The target is an ADP-ribosyl-(dinitrogen reductase) hydrolase from Pseudomonadota.

Target sequence: MAIIISPGIAKKLAEKHGVRPEEVGQCFANRTGKYLLDTRAKHLTNPITRWFISETDQGRKLKVAFIPEGGDTFIRSAFEPDTNEISIYSKYGT

Starting nanobody (VHH), numbered sequentially along the chain: EVQLVESGGGLVQPGGSLRLSCAASGVTSSTNLMGWFRQAPGKGREFVATHTRVGSSSRTNYADSVKGRFTISRDNAGNSVYLQMNSLRAEDTAVYYCLFIPLLPTGLYGEKPYWGQGTQVTVSS

Predicted starting complex, target first:
């Protein structure tokens, strides 16, 4: 099962959020909670976008959004969540 | 457990109309999303329309390819969703799947998707 980060997504993560691909991989490895669905979009993806909050090896909290397909994981975004998102995940994602 | 039963599919000529229905059972929350996806032969399942309820509020969304032709609605109880499909085209031929997602209280995120078995819509002259 591979984590796939396209060049365009990797550029956005670095430039907009200061997130490296290795940090995304660490978040998957360190995950203790479940995936939730992201249903905010006007047009839902197929498969429906999942998200979770986890920590990098250095303790940085990231919200990671992805689409699971064919046993692979396609990254859509990753960034530091705000306190509201942390609270939601703590209550419903654990 | 939530269970979904679709009905209303069939064979229709181009320009015709069909109305799909999906009845949900086992629903325990008034904050939820219901909708329709479709899958044409050899293609992936794609978004068609959603009807989202958050308390007494609701909103609808449509794929660009169906706007103006398809209308999604719910019965007053909110346990059934309908898709009125007008001006049907050959490209609308697909298996249509009902979707149900129990939502978190804000209506922005969901817990897990539930899918129906699908109903076939065939648009052919």
């Amino acid at each position: 099962m591979a984590i796939i980060i396209s060049p365009g997504i990797a550029k956005k993560l670095a430039e907009k959020h200061g997130v490296r691909p290795e940090e995304v991989g660490q978040c998957f490895a360190n995950r203790t909670g479940k995936y939730l669905l992201d249903t905010r979009a006007k047009h839902l993806t197929n498969p429906i976008t999942r998200w979770f909050i986890s920590e990098t090896d250095q303790g940085r909290k990231l919200k990671v959004a992805f689409i699971p397909e064919g046993g692979d994981t396609f990254i859509r975004s990753a960034f530091e969540p705000d306190t509201n998102e942390i609270s939601i995940y703590s209550k419903y994602g654990t | 457990e939530v269970q979904l039963v679709e009905s209303g599919g069939g064979l229709v000529q181009p320009g015709g109309s069909l109305r799909l229905s999906c009845a949900a059972s086992g629903v325990t929350s008034s904050t939820n999303l219901m909708g329709w996806f479709r899958q044409a032969p050899g293609k992936g399942r794609e978004f068609v329309a959603t009807h989202t309820r958050v308390g007494s509020s609701s909103r609808t969304n449509y794929a660009d390819s169906v706007k103006g032709r398809f209308t999604i609605s719910r019965d007053n109880a909110g346990n059934s969703v309908y898709l009125q499909m007008n001006s049907l085209r050959a490209e609308d031929t697909a298996v249509y799947y009902c979707l149900f997602i129990p939502l978190l209280p804000t209506g922005l995120y969901g817990e897990k998707p539930y899918w129906g078995q699908g109903t076939q819509v065939t648009v052919s002259s």

All structures and binding outcomes described here are computed predictions, not measurements.

The first design carries p.Leu33Lys in CDR1 and p.Leu108Ile in CDR3, and is expected to be a much weaker binder than the starting nanobody. Binder Leu33 originally rests against target Leu44, while binder Leu108 lies against target Arg40 and hydrogen-bonds through its backbone to Thr39 and Arg40. The variant cannot be placed reliably, so its contacts are unknown. Lysine brings a charge to a hydrophobic contact, and the branching of isoleucine may strain a hydrogen-bonded backbone; either could be responsible. The starting nanobody remains the running best.

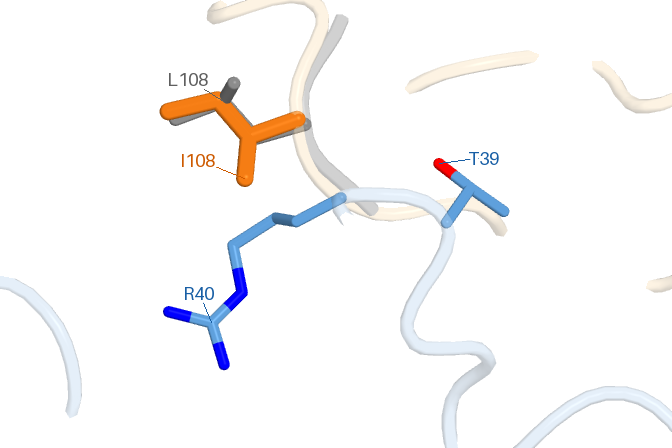
The p.Leu108Ile site beside target Thr39 and Arg40, with the old side chain in gray, the new one in orange and target residues in blue. Dashes in these pictures mark polar contacts in a single prediction; only those that persist from model to model count as bonds in the text.

Combining p.Arg59Asn in CDR2 with p.Tyr109Leu in CDR3 is predicted to weaken binding greatly. Binder Arg59 has no stable partner in the running best. Binder Tyr109, however, lies against target Asp38, Arg40, Trp51 and Ile88, and hydrogen-bonds to Lys63 and, through its backbone, to Thr39. No dependable complex emerges, but a side chain unable to hydrogen-bond, as leucine is, may suit this partly polar site poorly.

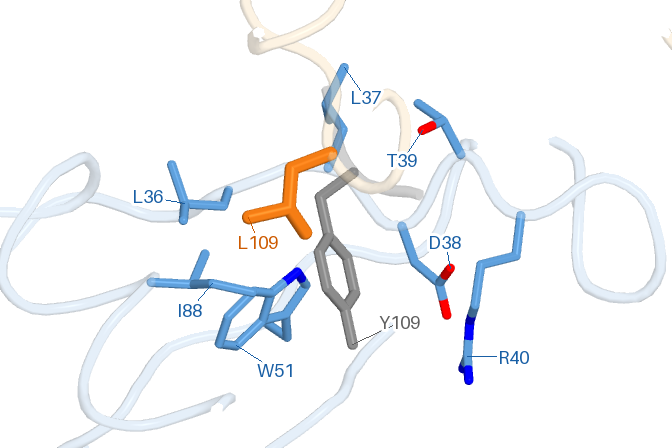
The p.Tyr109Leu site among target residues including Asp38, Arg40, Trp51 and Ile88.

With p.Leu33Phe and the CDR3 replacement p.Leu104His, the nanobody is far less likely to bind, by the model. The original leucines make nonpolar contacts, position 33 with target Leu44 and position 104 with target Tyr92, on a helix. Where the new rings sit is uncertain. Phenylalanine may crowd the first contact, and histidine may be too polar for the second.

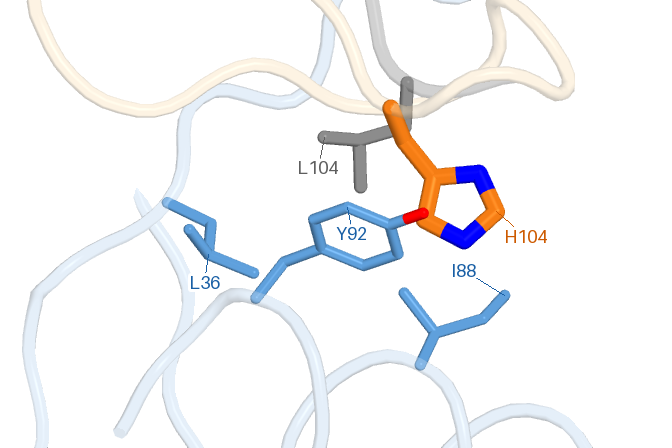
A view of p.Leu104His with target Leu36, Ile88 and Tyr92.

The CDR3 pair p.Leu104Asn and p.Pro113Ala is expected to reduce affinity. In the running best, binder Leu104 meets target Tyr92 and binder Pro113 meets target Leu37. The variant has no well-defined binding mode. Both replacements plausibly take away nonpolar contact surface, and losing proline may also loosen the end of the loop.

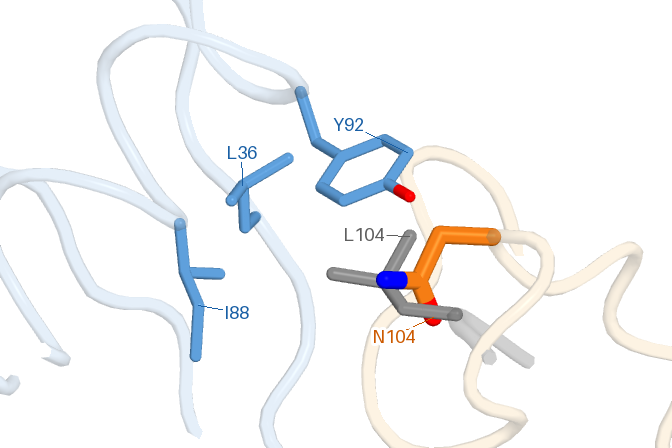
Target Leu36, Ile88 and Tyr92 around p.Leu104Asn.

A design with p.Gly107Ile and p.Tyr109His, both in CDR3, is expected to be a far weaker binder. Binder Gly107 only grazes target Thr39, but it adjoins the backbone segment that hydrogen-bonds to the target, and isoleucine could restrict the shape of that segment. Histidine keeps a ring at position 109 yet may not reach target Lys63 as tyrosine does. These are inferences from the old contacts, since the new complex is unresolved.

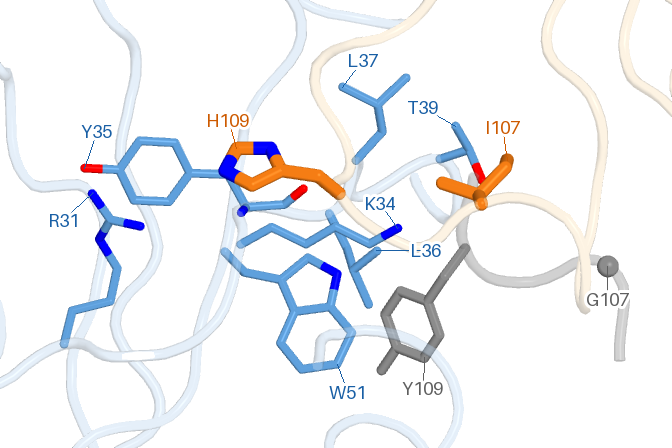
The p.Tyr109His and p.Gly107Ile variant laid onto the earlier design's pose, with target residues including Leu36, Leu37, Thr39 and Trp51.

Together, p.Leu104Ala and p.Glu111Thr in CDR3 are predicted to be damaging. Binder Ala104 still touches target Tyr92, though alanine has less surface to offer than leucine. Binder Glu111 only brushes target Tyr35 and Leu37, and threonine adds similarly faint contacts with Leu36 and Tyr92. Nearby, binder Tyr109 loses its contact with target Asp38. Thinner packing may explain the result, although the two replacements cannot be separated.

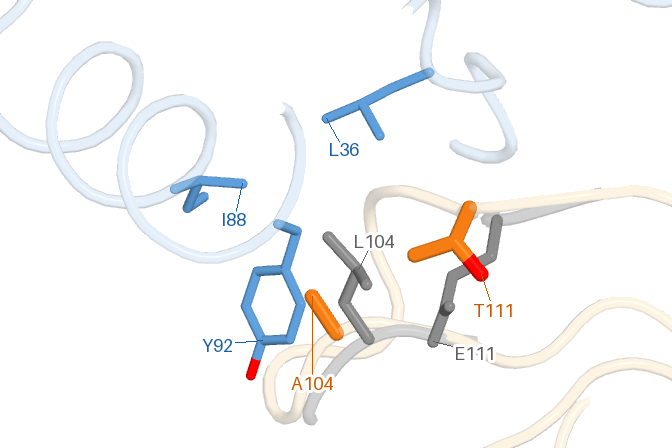
The p.Glu111Thr and p.Leu104Ala sites with target Leu36, Ile88 and Tyr92.

Introducing p.Leu104Met and p.Gly110Leu into CDR3 is expected to reduce affinity sharply. Binder Gly110 pairs its backbone with that of target Leu37 through hydrogen bonding, and so close an approach may leave little room for a side chain. Methionine preserves the nonpolar character of the residue facing target Tyr92. The loss of glycine is thus the likelier cause, but there is no trustworthy structure of the bound variant to confirm it.

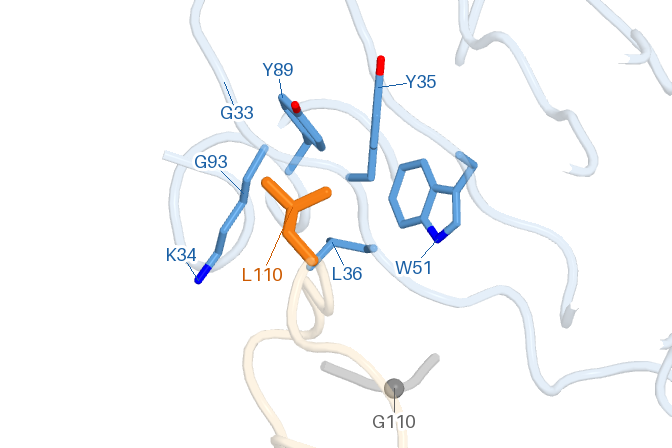
The p.Gly110Leu variant superimposed on the earlier design's pose, near target residues including Lys34, Tyr35, Leu36 and Trp51.

By the model, p.Leu33Thr in CDR1 with p.Ile101Tyr in CDR3 makes the nanobody much less likely to bind. Binder Ile101 normally sits against target Leu37 and Thr39, and binder Leu33 against target Leu44. The new contacts cannot be established. Threonine may be too short and polar to stand in for leucine, while tyrosine may be too large for the space isoleucine fills.

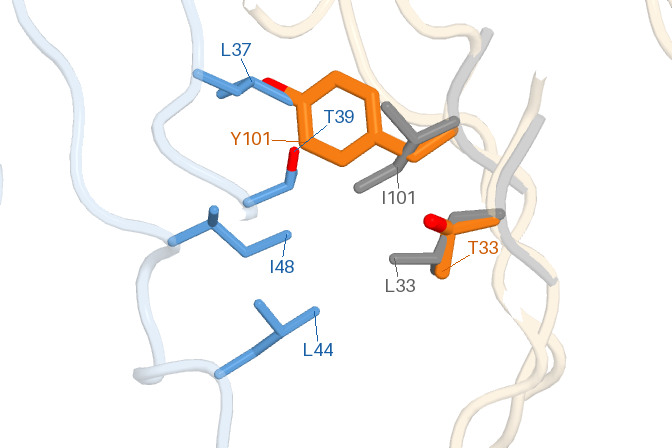
The p.Ile101Tyr and p.Leu33Thr variant laid onto the earlier design's pose, with target Leu37, Thr39, Leu44 and Ile48.

The adjacent replacements p.Gly110Val and p.Glu111Val are predicted to be severely damaging. Binder Glu111 has little contact to lose, whereas binder Gly110 supplies the backbone pairing with target Leu37. The model finds no convincing arrangement for this variant. As with leucine at position 110, a side chain may obstruct the pairing or disfavor the backbone shape it requires.

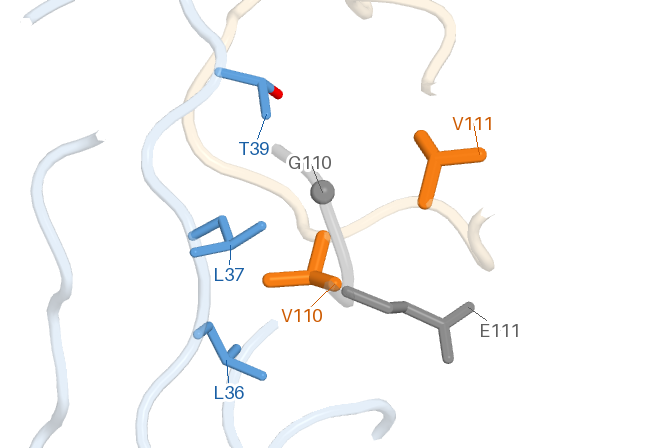
A close-up of p.Gly110Val and p.Glu111Val with target Leu36, Leu37 and Thr39.

The design bearing p.Arg59Tyr and p.Tyr109Glu is expected to be a weaker binder. Position 59 has no lasting contact to give up, which points to position 109. Glutamate there would put a negative charge near target Asp38 and the nonpolar surfaces of Trp51 and Ile88, though target Arg40 and Lys63 might partly compensate. The variant's placement is too uncertain to test this reading.

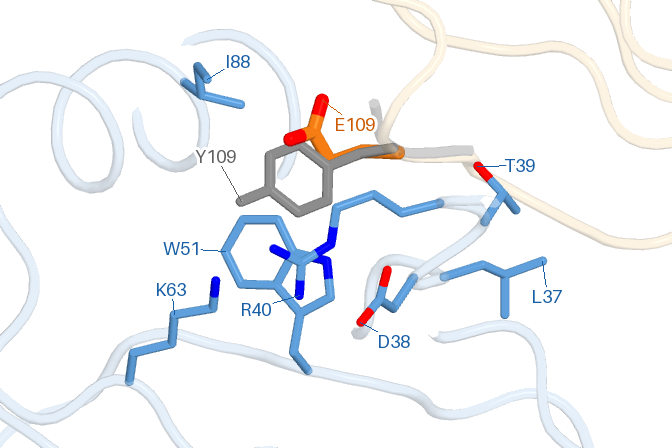
The p.Tyr109Glu site with target residues including Asp38, Arg40, Trp51 and Lys63.

Pairing p.Tyr109Arg with p.Lys112Gly in CDR3 is predicted to weaken binding by a wide margin. Arginine would bring a long, positively charged side chain to the site where binder Tyr109 meets target Arg40 and Lys63, so repulsion is plausible. Binder Lys112 only skims target Leu37, but glycine could make the loop more mobile. No reliable bound structure distinguishes these explanations.

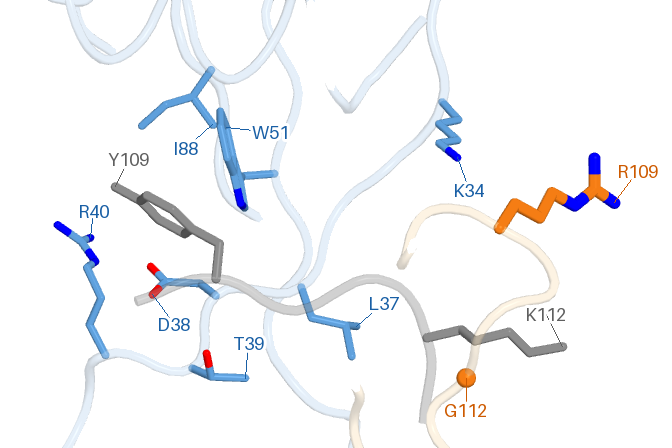
The p.Tyr109Arg and p.Lys112Gly variant overlaid on the earlier design's pose, with target residues including Leu37, Asp38, Arg40 and Trp51.

With p.Leu104Ile and p.Pro105Leu in CDR3, the design is expected to be a much weaker binder. Binder Leu104 and Pro105 both lean on target Tyr92. The replacements are nonpolar too, yet the model cannot settle on a complex. This suggests that shape matters as well as hydrophobicity, with proline perhaps holding the turn that presents both residues to the target helix.

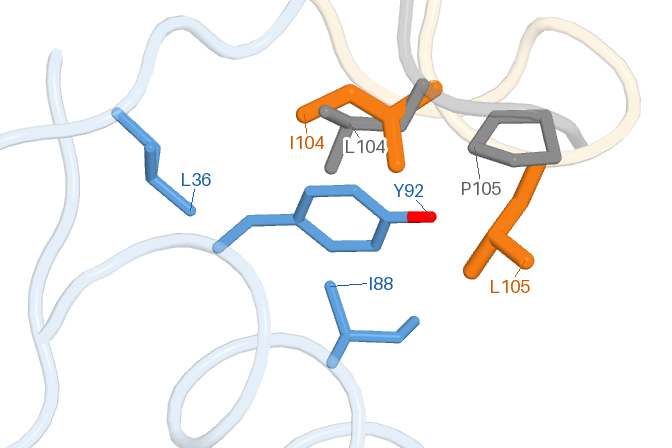
Target Leu36, Ile88 and Tyr92 beside p.Leu104Ile and p.Pro105Leu.

The combination of p.Leu33Tyr in CDR1 and p.Leu103Gly in CDR3 is expected to reduce affinity greatly. Glycine removes the side chain with which binder Leu103 touches target Thr39, and tyrosine may be too bulky beside target Leu44. The variant's own contacts remain undetermined. Designs with lysine, phenylalanine, threonine or tyrosine at position 33 all fare much worse, though each also carries another change. The running best is still the starting nanobody.

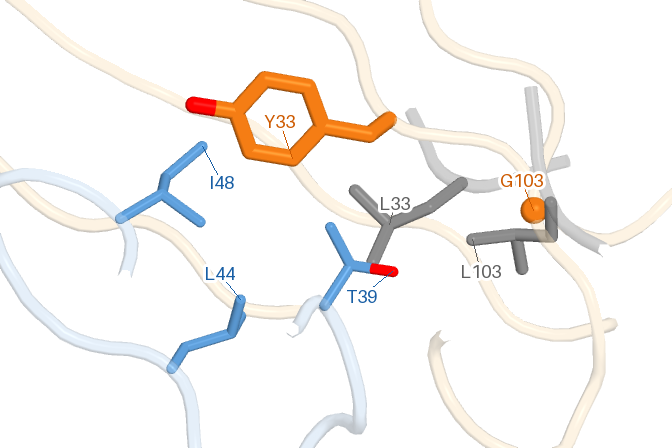
The p.Leu33Tyr and p.Leu103Gly sites with target Thr39, Leu44 and Ile48.

Making p.Leu104Phe and p.Tyr109Ser together is predicted to strengthen binding. Binder Phe104 keeps the contact with target Tyr92 and also reaches Leu36, as suits a broader nonpolar side chain. Binder Ser109 gives up most of tyrosine's contacts but stays against target Trp51, and now hydrogen-bonds to it and to the backbone of target Leu37. Elsewhere in the loop, binder Glu111 gains a salt bridge with target Lys34, while binder Leu108 loses its backbone pairing with target Thr39 and Arg40. The small hydroxyl side chain and the larger ring may let CDR3 settle differently, with gains that outweigh the losses. Neither replacement can take the credit alone, and both carry forward in the new running best.

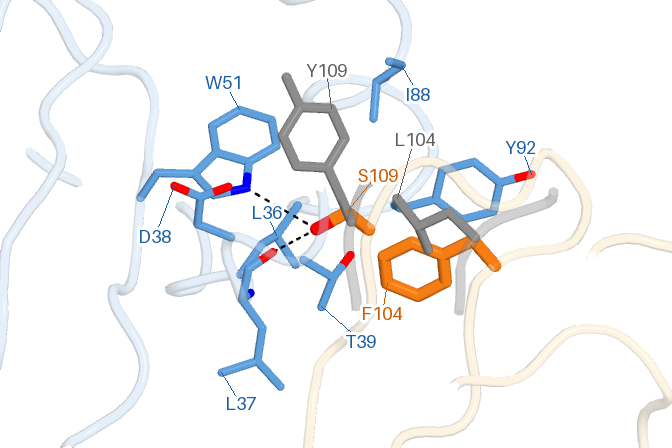
The p.Tyr109Ser and p.Leu104Phe sites with target residues including Leu36, Leu37, Trp51 and Tyr92.

Adding p.Arg59Lys and p.Leu108Tyr to that design is expected to enhance affinity. In the running best, binder Leu108 lies against target Arg40 and Ile88. Tyrosine keeps those contacts, extends to target Trp51 and Glu85, and hydrogen-bonds to Glu85, while its backbone bonds to target Thr39. Its ring thus covers much of the surface that binder Tyr109 covers in the starting nanobody. Binder Arg59 only brushes target Thr39, Arg40 and Ala41, and Lys59 has no steady partner; in the framework, binder Arg45 gains packing against target Asn46. The contacts suggest that Tyr108 contributes most, although no design isolates it. Both replacements join the running best.

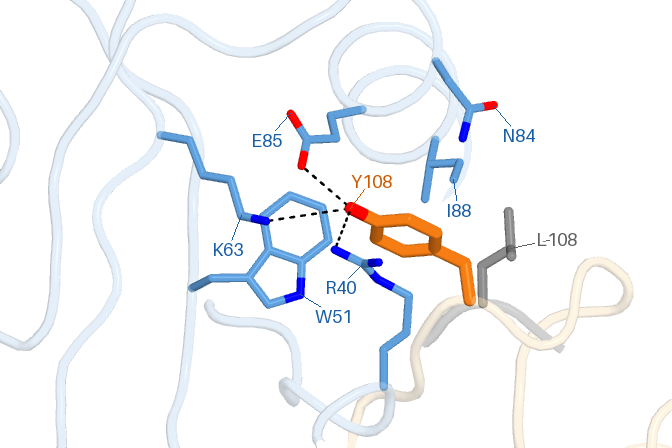
The p.Leu108Tyr site among target residues including Arg40, Trp51, Glu85 and Ile88.

On this background, p.Pro105Met with p.Gly110Phe leaves the nanobody far less likely to bind, by the model. Binder Pro105 rests on target Tyr92 in the running best, and binder Gly110 still pairs with the backbone of target Leu37. The variant cannot be positioned with confidence. As in earlier designs altering these positions, losing proline may relax the turn, and a large side chain at 110 may block the backbone's approach. Neither replacement is kept.

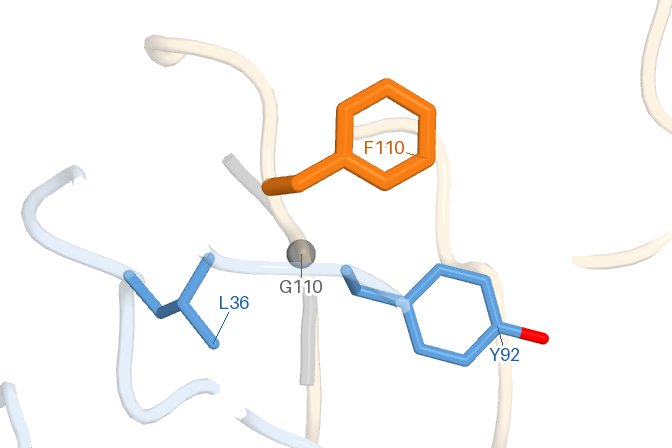
A view of p.Gly110Phe with target Leu36 and Tyr92.

The best design overall carries p.Arg59Lys, p.Leu104Phe, p.Leu108Tyr and p.Tyr109Ser. It is expected to be a much stronger binder than the starting nanobody, and its interface is modelled with confidence.

Final sequence: EVQLVESGGGLVQPGGSLRLSCAASGVTSSTNLMGWFRQAPGKGREFVATHTRVGSSSKTNYADSVKGRFTISRDNAGNSVYLQMNSLRAEDTAVYYCLFIPLFPTGYSGEKPYWGQGTQVTVSS

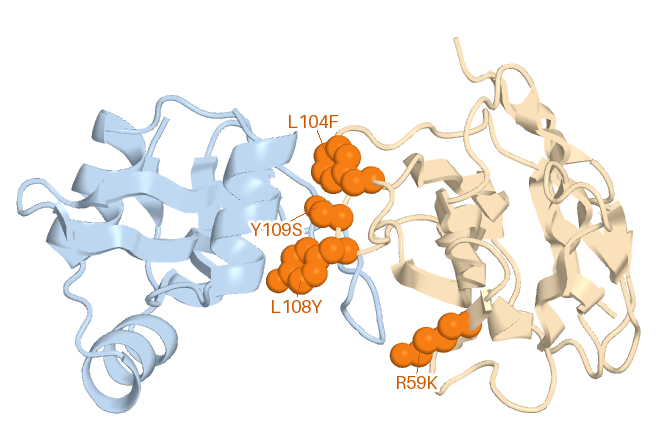
The whole final complex, with the target in pale blue, the binder in pale orange and the side chains that differ from the start as orange spheres.

Against this target, the predictions favor a CDR3 that hydrogen-bonds along the target loop at Leu37 and Thr39 while covering Trp51 and the helix bearing Glu85, Ile88 and Tyr92. The preferred binder combination has a nonpolar aromatic ring at 104 for target Leu36 and Tyr92, a tyrosine at 108 that can both pack and bond to target Glu85, and a small hydroxyl side chain at 109 for target Trp51 and the Leu37 backbone. Glycine at 110 and proline at 105 appear to support this loop shape, in which an acidic residue at 111 can pair with target Lys34. Binder Leu99, Ile101, Leu103 and Pro113 supply the surrounding nonpolar contacts.

The modelled interface also relies on CDR1 and the framework meeting the target loop from Lys42 to Asn46. Binder Leu33, Phe37, Phe47 and Thr50 gather around target Leu44, and the backbones of binder Arg45 and Tyr62 bond to target Asn46 and His43, respectively. Of these binder positions only 33 is varied, and leucine remains the favored residue there.

The predictions disfavor designs with a bulky or branched residue at binder position 110; a charged, polar or aromatic one at 33; a small or polar one at 104; or leucine, histidine or a charge at 109. They also disfavor those that lose binder Pro105 or Pro113, enlarge Ile101 or strip the side chain from Leu103. Because every replacement is assessed alongside another, these preferences are best supported as combinations, and Phe104, Tyr108 and Ser109 are most safely kept together.